Substitutions in a nanobody against fluorescence recovery protein

The target is fluorescence recovery protein (RFP) from Pseudomonadota: MHDLKWSAAEKKLAHHVFEAALTTELAEIMADFKARAAAITQPQEIWPLQEYLARKQREIDRKYDYRYSQLLFVFGQLIREERVQEAQLAGLSEEKLGYIRRSASL

The starting nanobody, numbered sequentially along its chain, is: EVQLVESGGGLVQPGGSLRLSCAASGFTSKYYSMAWFRQAPGKEREGVSGINSAYGSTYYADSVKGRFTISSDNAKNTVYLQMNSLRPEDTAVYYCARGLDSGRYVLDEEAYDYWGKGTLVTVSS

Structure prediction before any mutation:
């Protein structure tokens, strides 16, 4: 898996799908933060909100790893989370799609 | 056309300071990682400091923590490396690199598709 080659077309597709998923997830986090902030009524409710943001930052930091050796695992996780559909990756080689499917089933 | 242009290298005495700049142009990605790497003569290139644009987190190699500070000016598409308390072992060619968002792996060379040509920093008495 670490030795798989990525064509220019495959890199362009991966860039697009990865950035689109990240953009959507960050927008969701921002919307949820705004809703949670609007719902607090007591000062002590601020600290759980701070912890929520720190957790989300760590999740994004760990999940969105744009190294070509890791991308098949990244896309597998994004499919498990229903953030990416396999059809969006149809331009990847069948070998890569096979690894992604196995990763998505874990 | 995408470009990364480093500037700010030079000769400085031990204990001195330098500020490196990396001007980026032609990039269209919304989220990115940018980092400074360095390569001393006869050594492998190593990550020095990086920044992730999605959440603004900064990362430092242990050898430079407390001495170097990375920052960005998004309006100028420029990333800076403030290097203080310089030592002879900091002598190297410093490269700016940019890729898509790599999370906490910003100091891994595999994360980067685009590289500048480098700027020489010499720390010598």
């Amino acid at each position: 898996m670490h030795d798989l080659k990525w064509s220019a077309a495959e890199k362009k597709l991966a860039h697009h799908v990865f950035e689109a998923a990240l953009t959507t997830e960050l927008a969701e986090i921002m919307a949820d933060f705004k809703a949670r902030a609007a719902a607090i009524t007591q000062p002590q409710e601020i600290w759980p909100l701070q912890e929520y943001l720190a957790r989300k930052q760590r999740e994004i930091d760990r999940k969105y790893d744009y190294r070509y050796s890791q991308l098949l695992f990244v896309f597998g996780q994004l499919i498990r989370e229903e953030r990416v559909q396999e059809a969006q990756l149809a331009g990847l080689s069948e070998e890569k799609l096979g690894y992604i499917r196995r990763s998505a089933s874990l | 056309e995408v470009q990364l242009v480093e500037s700010g290298g030079g000769l400085v005495q031990p204990g001195g300071s330098l500020r490196l700049s990396c001007a980026a142009s032609g990039f269209t990605s919304k989220y990115y990682s940018m980092a400074w790497f360095r390569q001393a003569p006869g050594k492998e290139r190593e990550g020095v400091s990086g920044i992730n644009s999605a959440y603004g987190s900064t990362y430092y190699a242990d050898s430079v923590k407390g001495r170097f500070t990375i920052s960005s000016d998004n309006a100028k598409n420029t990333v800076y490396l403030q290097m203080n308390s310089l030592r002879p072992e900091d002598t190297a060619v410093y490269y700016c690199a940019r890729g898509l968002d790599s999370g906490r792996y910003v100091l891994d060379e595999e994360a980067y598709d685009y590289w500048g040509k480098g700027t020489l920093v010499t720390v010598s008495s």

All structures here are predictions, and each effect on binding is judged from the computed interface, not measured.

Variant 1. Ser57Thr + Tyr105Gln leaves predicted binding about where it was. In CDR2, threonine keeps a hydroxyl and the hydrogen bond that serine makes to target Gln57. In CDR3, Tyr105 lies against target Asp65 and Arg67, while glutamine retains only Arg67. That small loss seems tolerable in this pairing, and the starting sequence remains the working design.

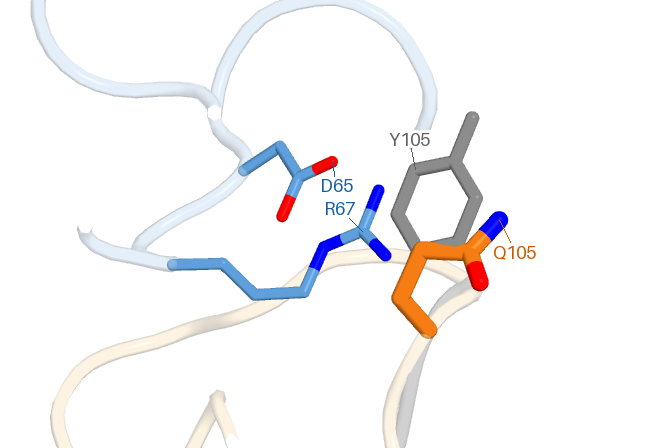
Tyr105Gln beside target Asp65 and Arg67, with the old side chain in gray, the new one in orange and target residues in blue. In every panel, a dashed line is a polar contact in that particular model; the description keeps to bonds found in a majority of the models.

Variant 2. With Tyr31Glu + Asn52Ser, computed binding goes down. The complex cannot be placed reliably, so only the old contacts can guide us. Tyr31 in CDR1 rests on target Leu22, Thr23 and Leu26 and hydrogen-bonds through its backbone to target Glu19, whereas Asn52 in CDR2 only grazes target Asp61. A carboxylate would plausibly suit that largely nonpolar helix face poorly, though the two substitutions cannot be separated. Neither is kept.

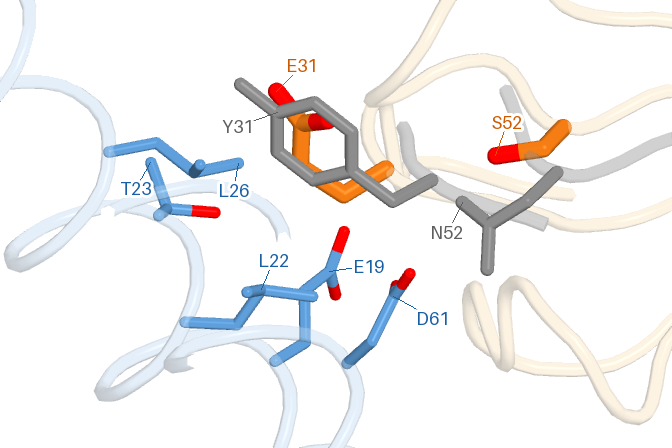
Tyr31Glu + Asn52Ser with target Glu19, Leu22, Thr23, Leu26 and Asp61.

Variant 3. Ser57Asn + Asp113Ser is predicted to diminish binding and is dropped. In the working design, Ser57 hydrogen-bonds to target Gln57, and Asp113 in CDR3 sits against target Tyr68. The variant has no trustworthy pose, so we cannot tell whether the longer amide or the loss of the aspartate is responsible.

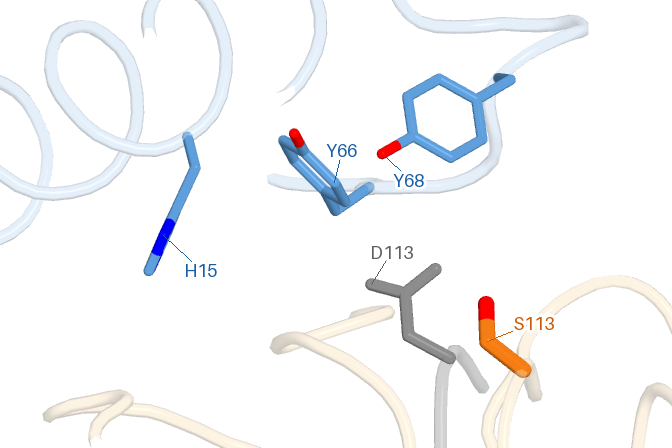
Asp113Ser near target His15, Tyr66 and Tyr68.

Variant 4. Ser29Ala + Ser57Pro lowers computed binding, again leaving the pose uncertain. Ser29 in CDR1 hardly reaches target Glu19, but Ser57 has its hydrogen bond to target Gln57 to lose. Proline has no hydroxyl and restricts the backbone, which makes it the likelier culprit, although that is an inference. The working design stands.

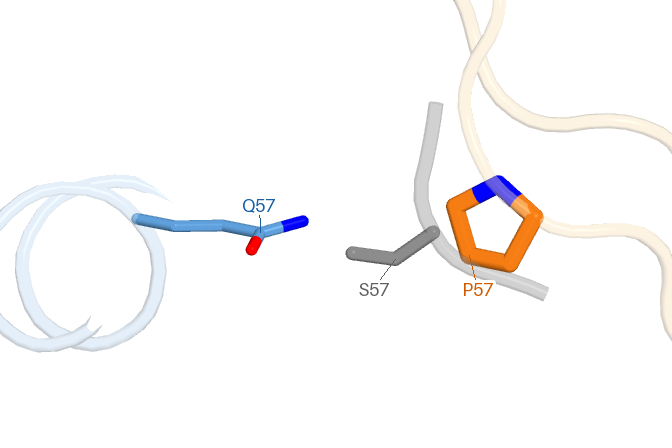
Ser57Pro next to target Gln57.

Variant 5. Tyr55Arg makes little difference to predicted binding and is not adopted. The CDR2 tyrosine leans on target Gln57 and Ile60. Arginine keeps Gln57, gives up Ile60 and forms a salt bridge with target Asp61. The new charge pair may simply offset the lost nonpolar contact.

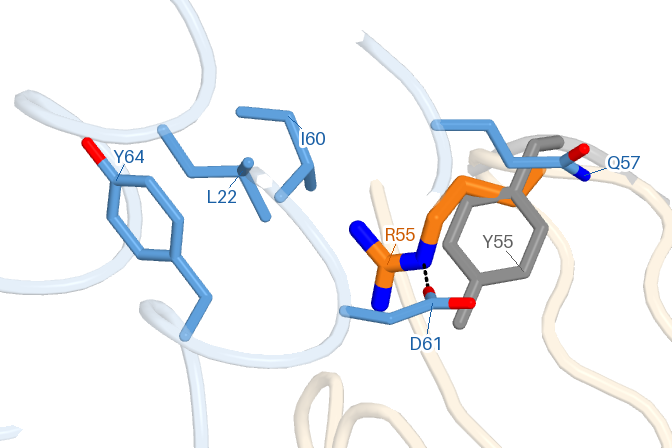
Tyr55Arg with target Leu22, Gln57, Ile60, Asp61 and Tyr64.

Variant 6. Asn52Val + Asp101Phe is predicted to boost binding. Asp101 in CDR3 touches target Leu22 and makes a main-chain hydrogen bond with target Tyr66. Phenylalanine preserves both and extends to target Phe18, Ile60 and Tyr64, a hydrophobic cluster that should welcome a ring more than a carboxylate. Val52 makes no consistent target contact, so the structure points to Phe101, without isolating it. Elsewhere, binder Leu100 gains target Glu19 and binder Arg104 settles against target Asp61, while binder Tyr31 and Asp108 lose packing on target Leu22 and Arg67, respectively. Both substitutions enter the working design.

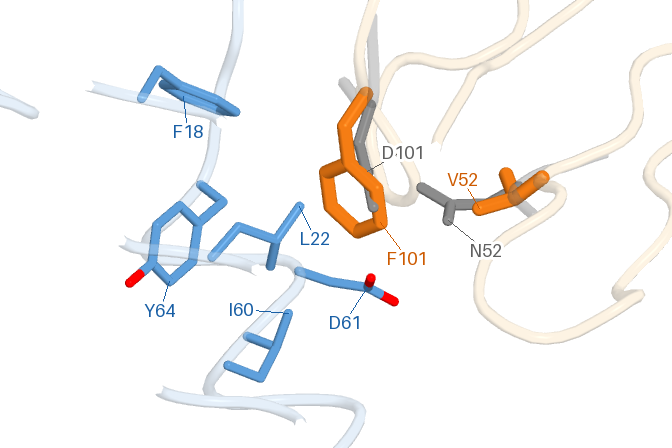
Asn52Val + Asp101Phe with target Phe18, Leu22, Ile60, Asp61 and Tyr64.

Variant 7. Computed binding goes down with Tyr105His + Glu110Asp. Histidine loses the tyrosine's contact with target Asp65 but adds a hydrogen bond to target Arg67. Glu110 in CDR3 hydrogen-bonds to both the side chain and backbone of target Ser69; aspartate still touches Arg67 but makes neither bond. Being a methylene shorter, it probably cannot reach. The pair is set aside.

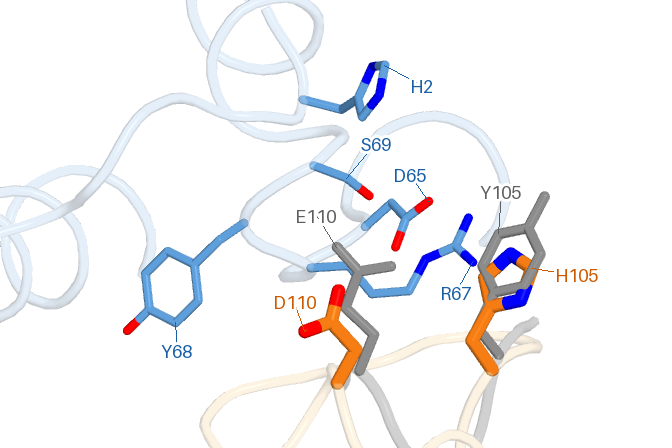
Tyr105His + Glu110Asp with target His2, Asp65, Arg67, Tyr68 and Ser69.

Variant 8. Val52Asn + Tyr105His raises computed binding. The restored Asn52, like valine, has no stable contact with the target. His105 again trades packing on target Asp65 for a hydrogen bond to target Arg67, this time with binder Glu110 intact, which casts suspicion on Asp110 in variant 7. Binder Tyr31 regains target Leu22, and binder Tyr55 and Gly103 bond to the backbones of target Gln57 and Tyr64, respectively, though binder Leu100 leaves target Glu19. Credit belongs to the pair, and the working design now differs from the start by Phe101 and His105.

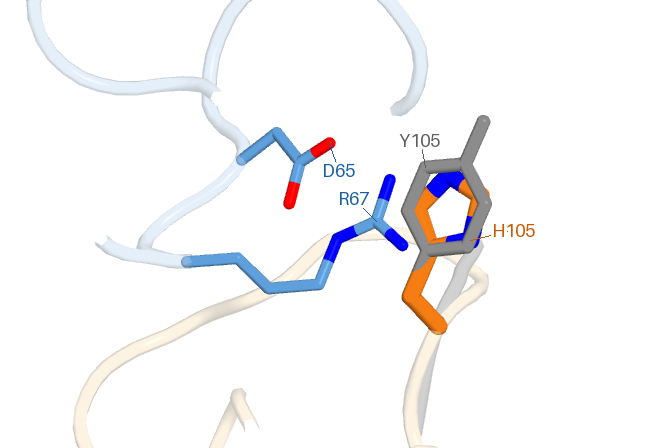
Tyr105His beside target Asp65 and Arg67.

Variant 9. Asp108Asn is predicted to diminish binding. Asp108 in CDR3 packs against target Arg67 and forms a salt bridge with it, while the similarly sized but neutral asparagine scarcely meets it. Binder His105 picks up target Asp65, but the hydrogen bonds from binder Tyr55, Phe101 and Gly103 to the target backbone disappear. The charge appears to help hold the loop in place, and Asp108 stays.

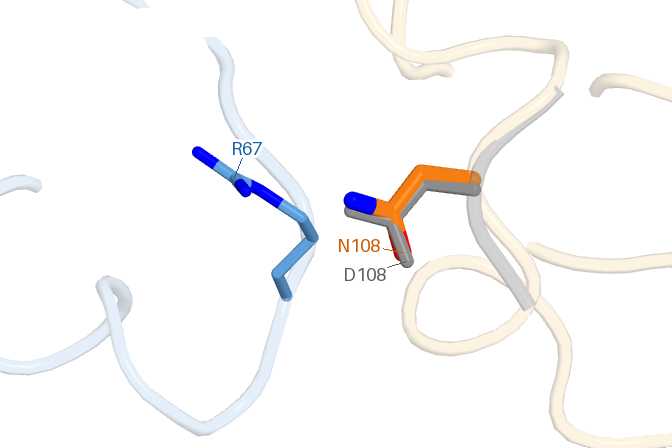
Asp108Asn next to target Arg67.

Variant 10. With Ser102His + Gly103Phe, computed binding falls sharply. Ser102 in CDR3 only skims target residues 64 to 66, and histidine adds packing and a hydrogen bond to the backbone of target Tyr66. Phe103 contacts target Ile60 and Asp61 but loses glycine's main-chain bond with target Tyr64. Binder Tyr55 also loses its hold on Asp61 and its bond to the target Gln57 backbone. The added bulk may crowd the interface, and neither substitution is retained.

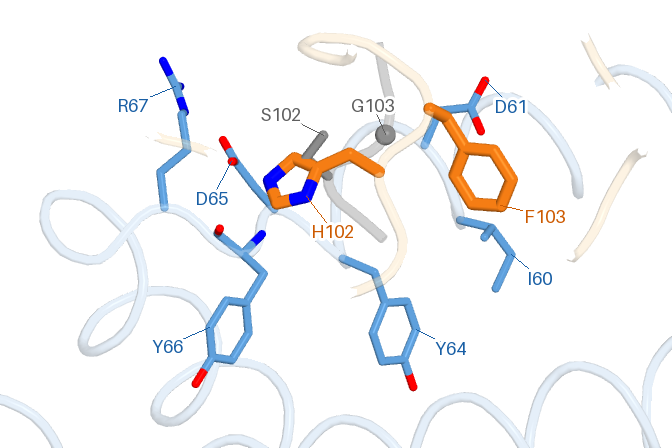
Ser102His + Gly103Phe with target Ile60, Asp61 and Tyr64 through Arg67.

Variant 11. Lys30Asp + His105Tyr weakens predicted binding. Residue 30 in CDR1 keeps its backbone hydrogen bond to target Glu19 but now puts a negative charge beside that glutamate. Tyr105 recovers target Asp65 at the cost of the hydrogen bond to target Arg67. The bonds from binder Tyr55 and Phe101 to the target backbone go too. Either substitution could plausibly hurt, and the working design keeps Lys30 and His105.

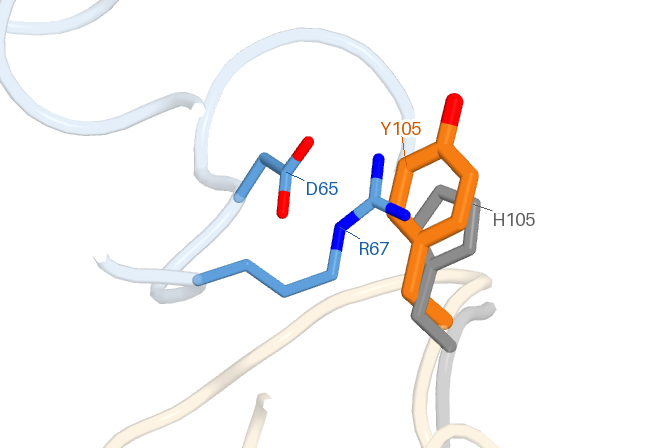
His105Tyr beside target Asp65 and Arg67.

Variant 12. Computed binding goes down for Arg104Ser + Asp108Asn, which is discarded. In this comparison, CDR3 residue 104 only brushes target Asp61 as either arginine or serine. Asn108 stays against target Arg67 without the salt bridge, and hydrogen bonds are lost from binder His105 to Arg67 and from binder Tyr55 to the target Gln57 backbone. Since Asp108Asn is unfavorable alone, this tells us little about Arg104.

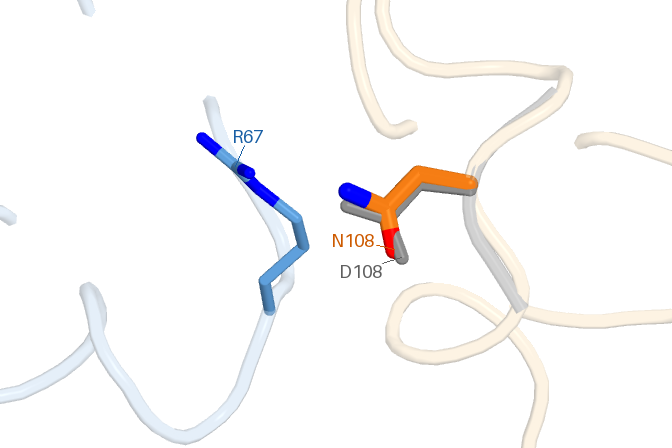
Asp108Asn against target Arg67.

Variant 13. Tyr31Lys + Gly103Ser is predicted to diminish binding greatly. Lysine keeps the backbone bond to target Glu19 and lies along Glu19, Leu22 and Leu26, but loses target Thr23. Ser103 hydrogen-bonds to target Asp61 in place of glycine's main-chain bond with target Tyr64. Binder Tyr55 and Phe101 lose their bonds to the target backbone, and binder Asp108 its packing on target Arg67. Even a small side chain at 103 may disturb the loop, though losing the ring at 31 could matter as well. The working design is unchanged.

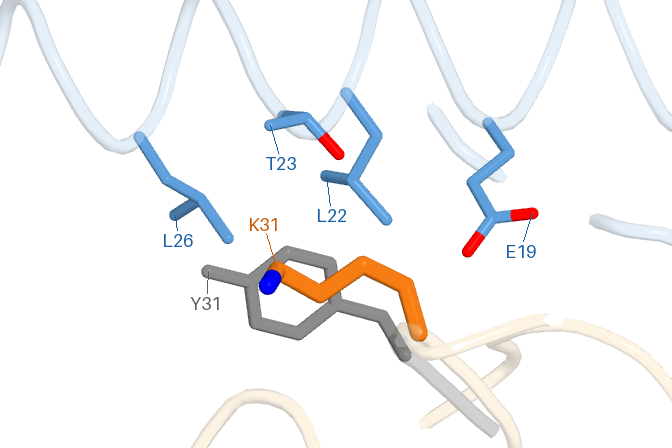
Tyr31Lys with target Glu19, Leu22, Thr23 and Leu26.

Variant 14. With Tyr55Gly, computed binding goes up. By now the tyrosine packs and hydrogen-bonds at target Gln57 and Asp61, whereas glycine offers just a backbone bond to Gln57. However, binder Ser57 gains a hydrogen bond to Asp61, and binder Tyr31 gains packing on target Glu19 and a hydrogen bond to target Thr23. The losses are binder Gly103's bond to target Tyr64, binder Glu110's packing on target Ser69 and binder Asp113's bond to target His15. Removing the side chain may let CDR1 and CDR2 seat better, something the equally bulky arginine of variant 5 would not do. Gly55 joins the working design.

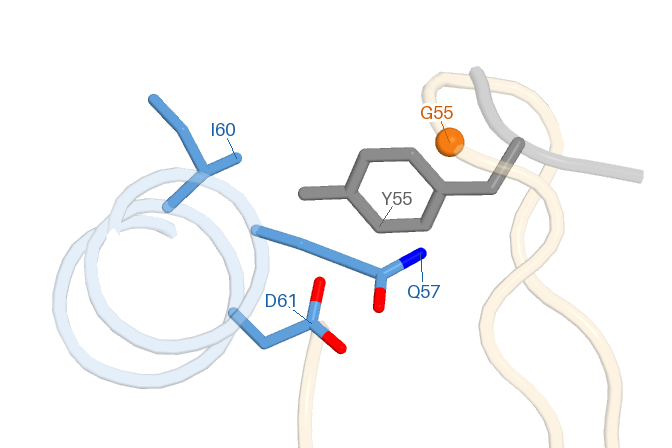
Tyr55Gly with target Gln57, Ile60 and Asp61.

Variant 15. Ser102Asp + Gly103Val brings a large drop in predicted binding and is rejected. Both original residues touch the target only lightly. Asp102 bonds to the backbone of target Tyr66 but sits near the like charge of target Asp65, and Val103 presses on target Asp61. Binder Asp113 gains hydrogen bonds to target His15 and Tyr68, while binder Gly55 loses its bond to target Gln57 and binder Tyr31 exchanges its newest contacts for a backbone bond to target Glu19. The recurring cost of replacing Gly103 suggests a need for space or backbone flexibility, especially as variant 14 does without its Tyr64 bond.

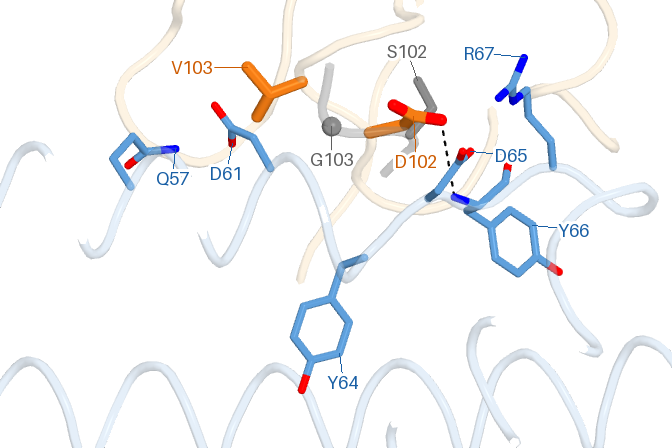
Ser102Asp + Gly103Val with target Gln57, Asp61 and Tyr64 through Arg67.

Variant 16. Ala54Met + Asp108Trp reduces computed binding steeply. In CDR2, methionine rests on target Leu26, which alanine hardly reaches, and binder Tyr31 recovers its backbone bond to target Glu19. Tryptophan lies against target Arg67 but cannot form the salt bridge, and binder His105 loses its hydrogen bond there. This fits the need for charge suggested by Asp108Asn, although Met54 may share the blame. Neither is carried forward.

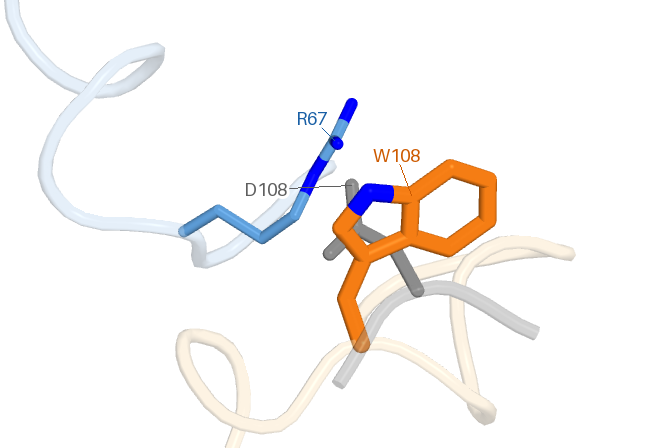
Asp108Trp next to target Arg67.

The best design is variant 14, which carries Tyr55Gly + Asp101Phe + Tyr105His. It has a confidently modelled interface and is predicted to bind far better than the start: EVQLVESGGGLVQPGGSLRLSCAASGFTSKYYSMAWFRQAPGKEREGVSGINSAGGSTYYADSVKGRFTISSDNAKNTVYLQMNSLRPEDTAVYYCARGLFSGRHVLDEEAYDYWGKGTLVTVSS

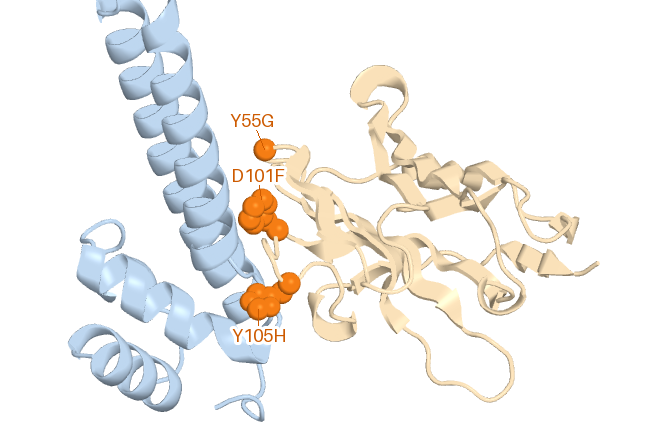
The whole final complex, with the target in pale blue, the binder in pale orange and the side chains that differ from the start as orange spheres.

For this target, the predictions favor an aromatic ring at binder position 101, against target Leu22, Ile60 and Tyr64, with its backbone bonded to target Tyr66. Beside it, binder Leu100 covers target His15 and Tyr66, and binder Tyr31 covers the helix face at target Leu22, Thr23 and Leu26. Around target Arg67 they favor polar partners: a negative charge at binder 108, a hydrogen-bonding histidine at 105, and at 110 a glutamate long enough to reach target Ser69. In CDR2 they favor glycine at 55 and a small hydroxyl side chain at 57, with binder Ser57 and Tyr59 bonding to target Asp61.

The predictions argue against neutralizing binder Asp108. On the weaker evidence of paired substitutions, they also disfavor any side chain at binder 103, a charged replacement for Tyr31, a shorter acid at 110, asparagine or proline at 57, and new carboxylates beside target Glu19 or Asp65. Extra contacts made by a larger side chain are not enough on their own to improve computed binding.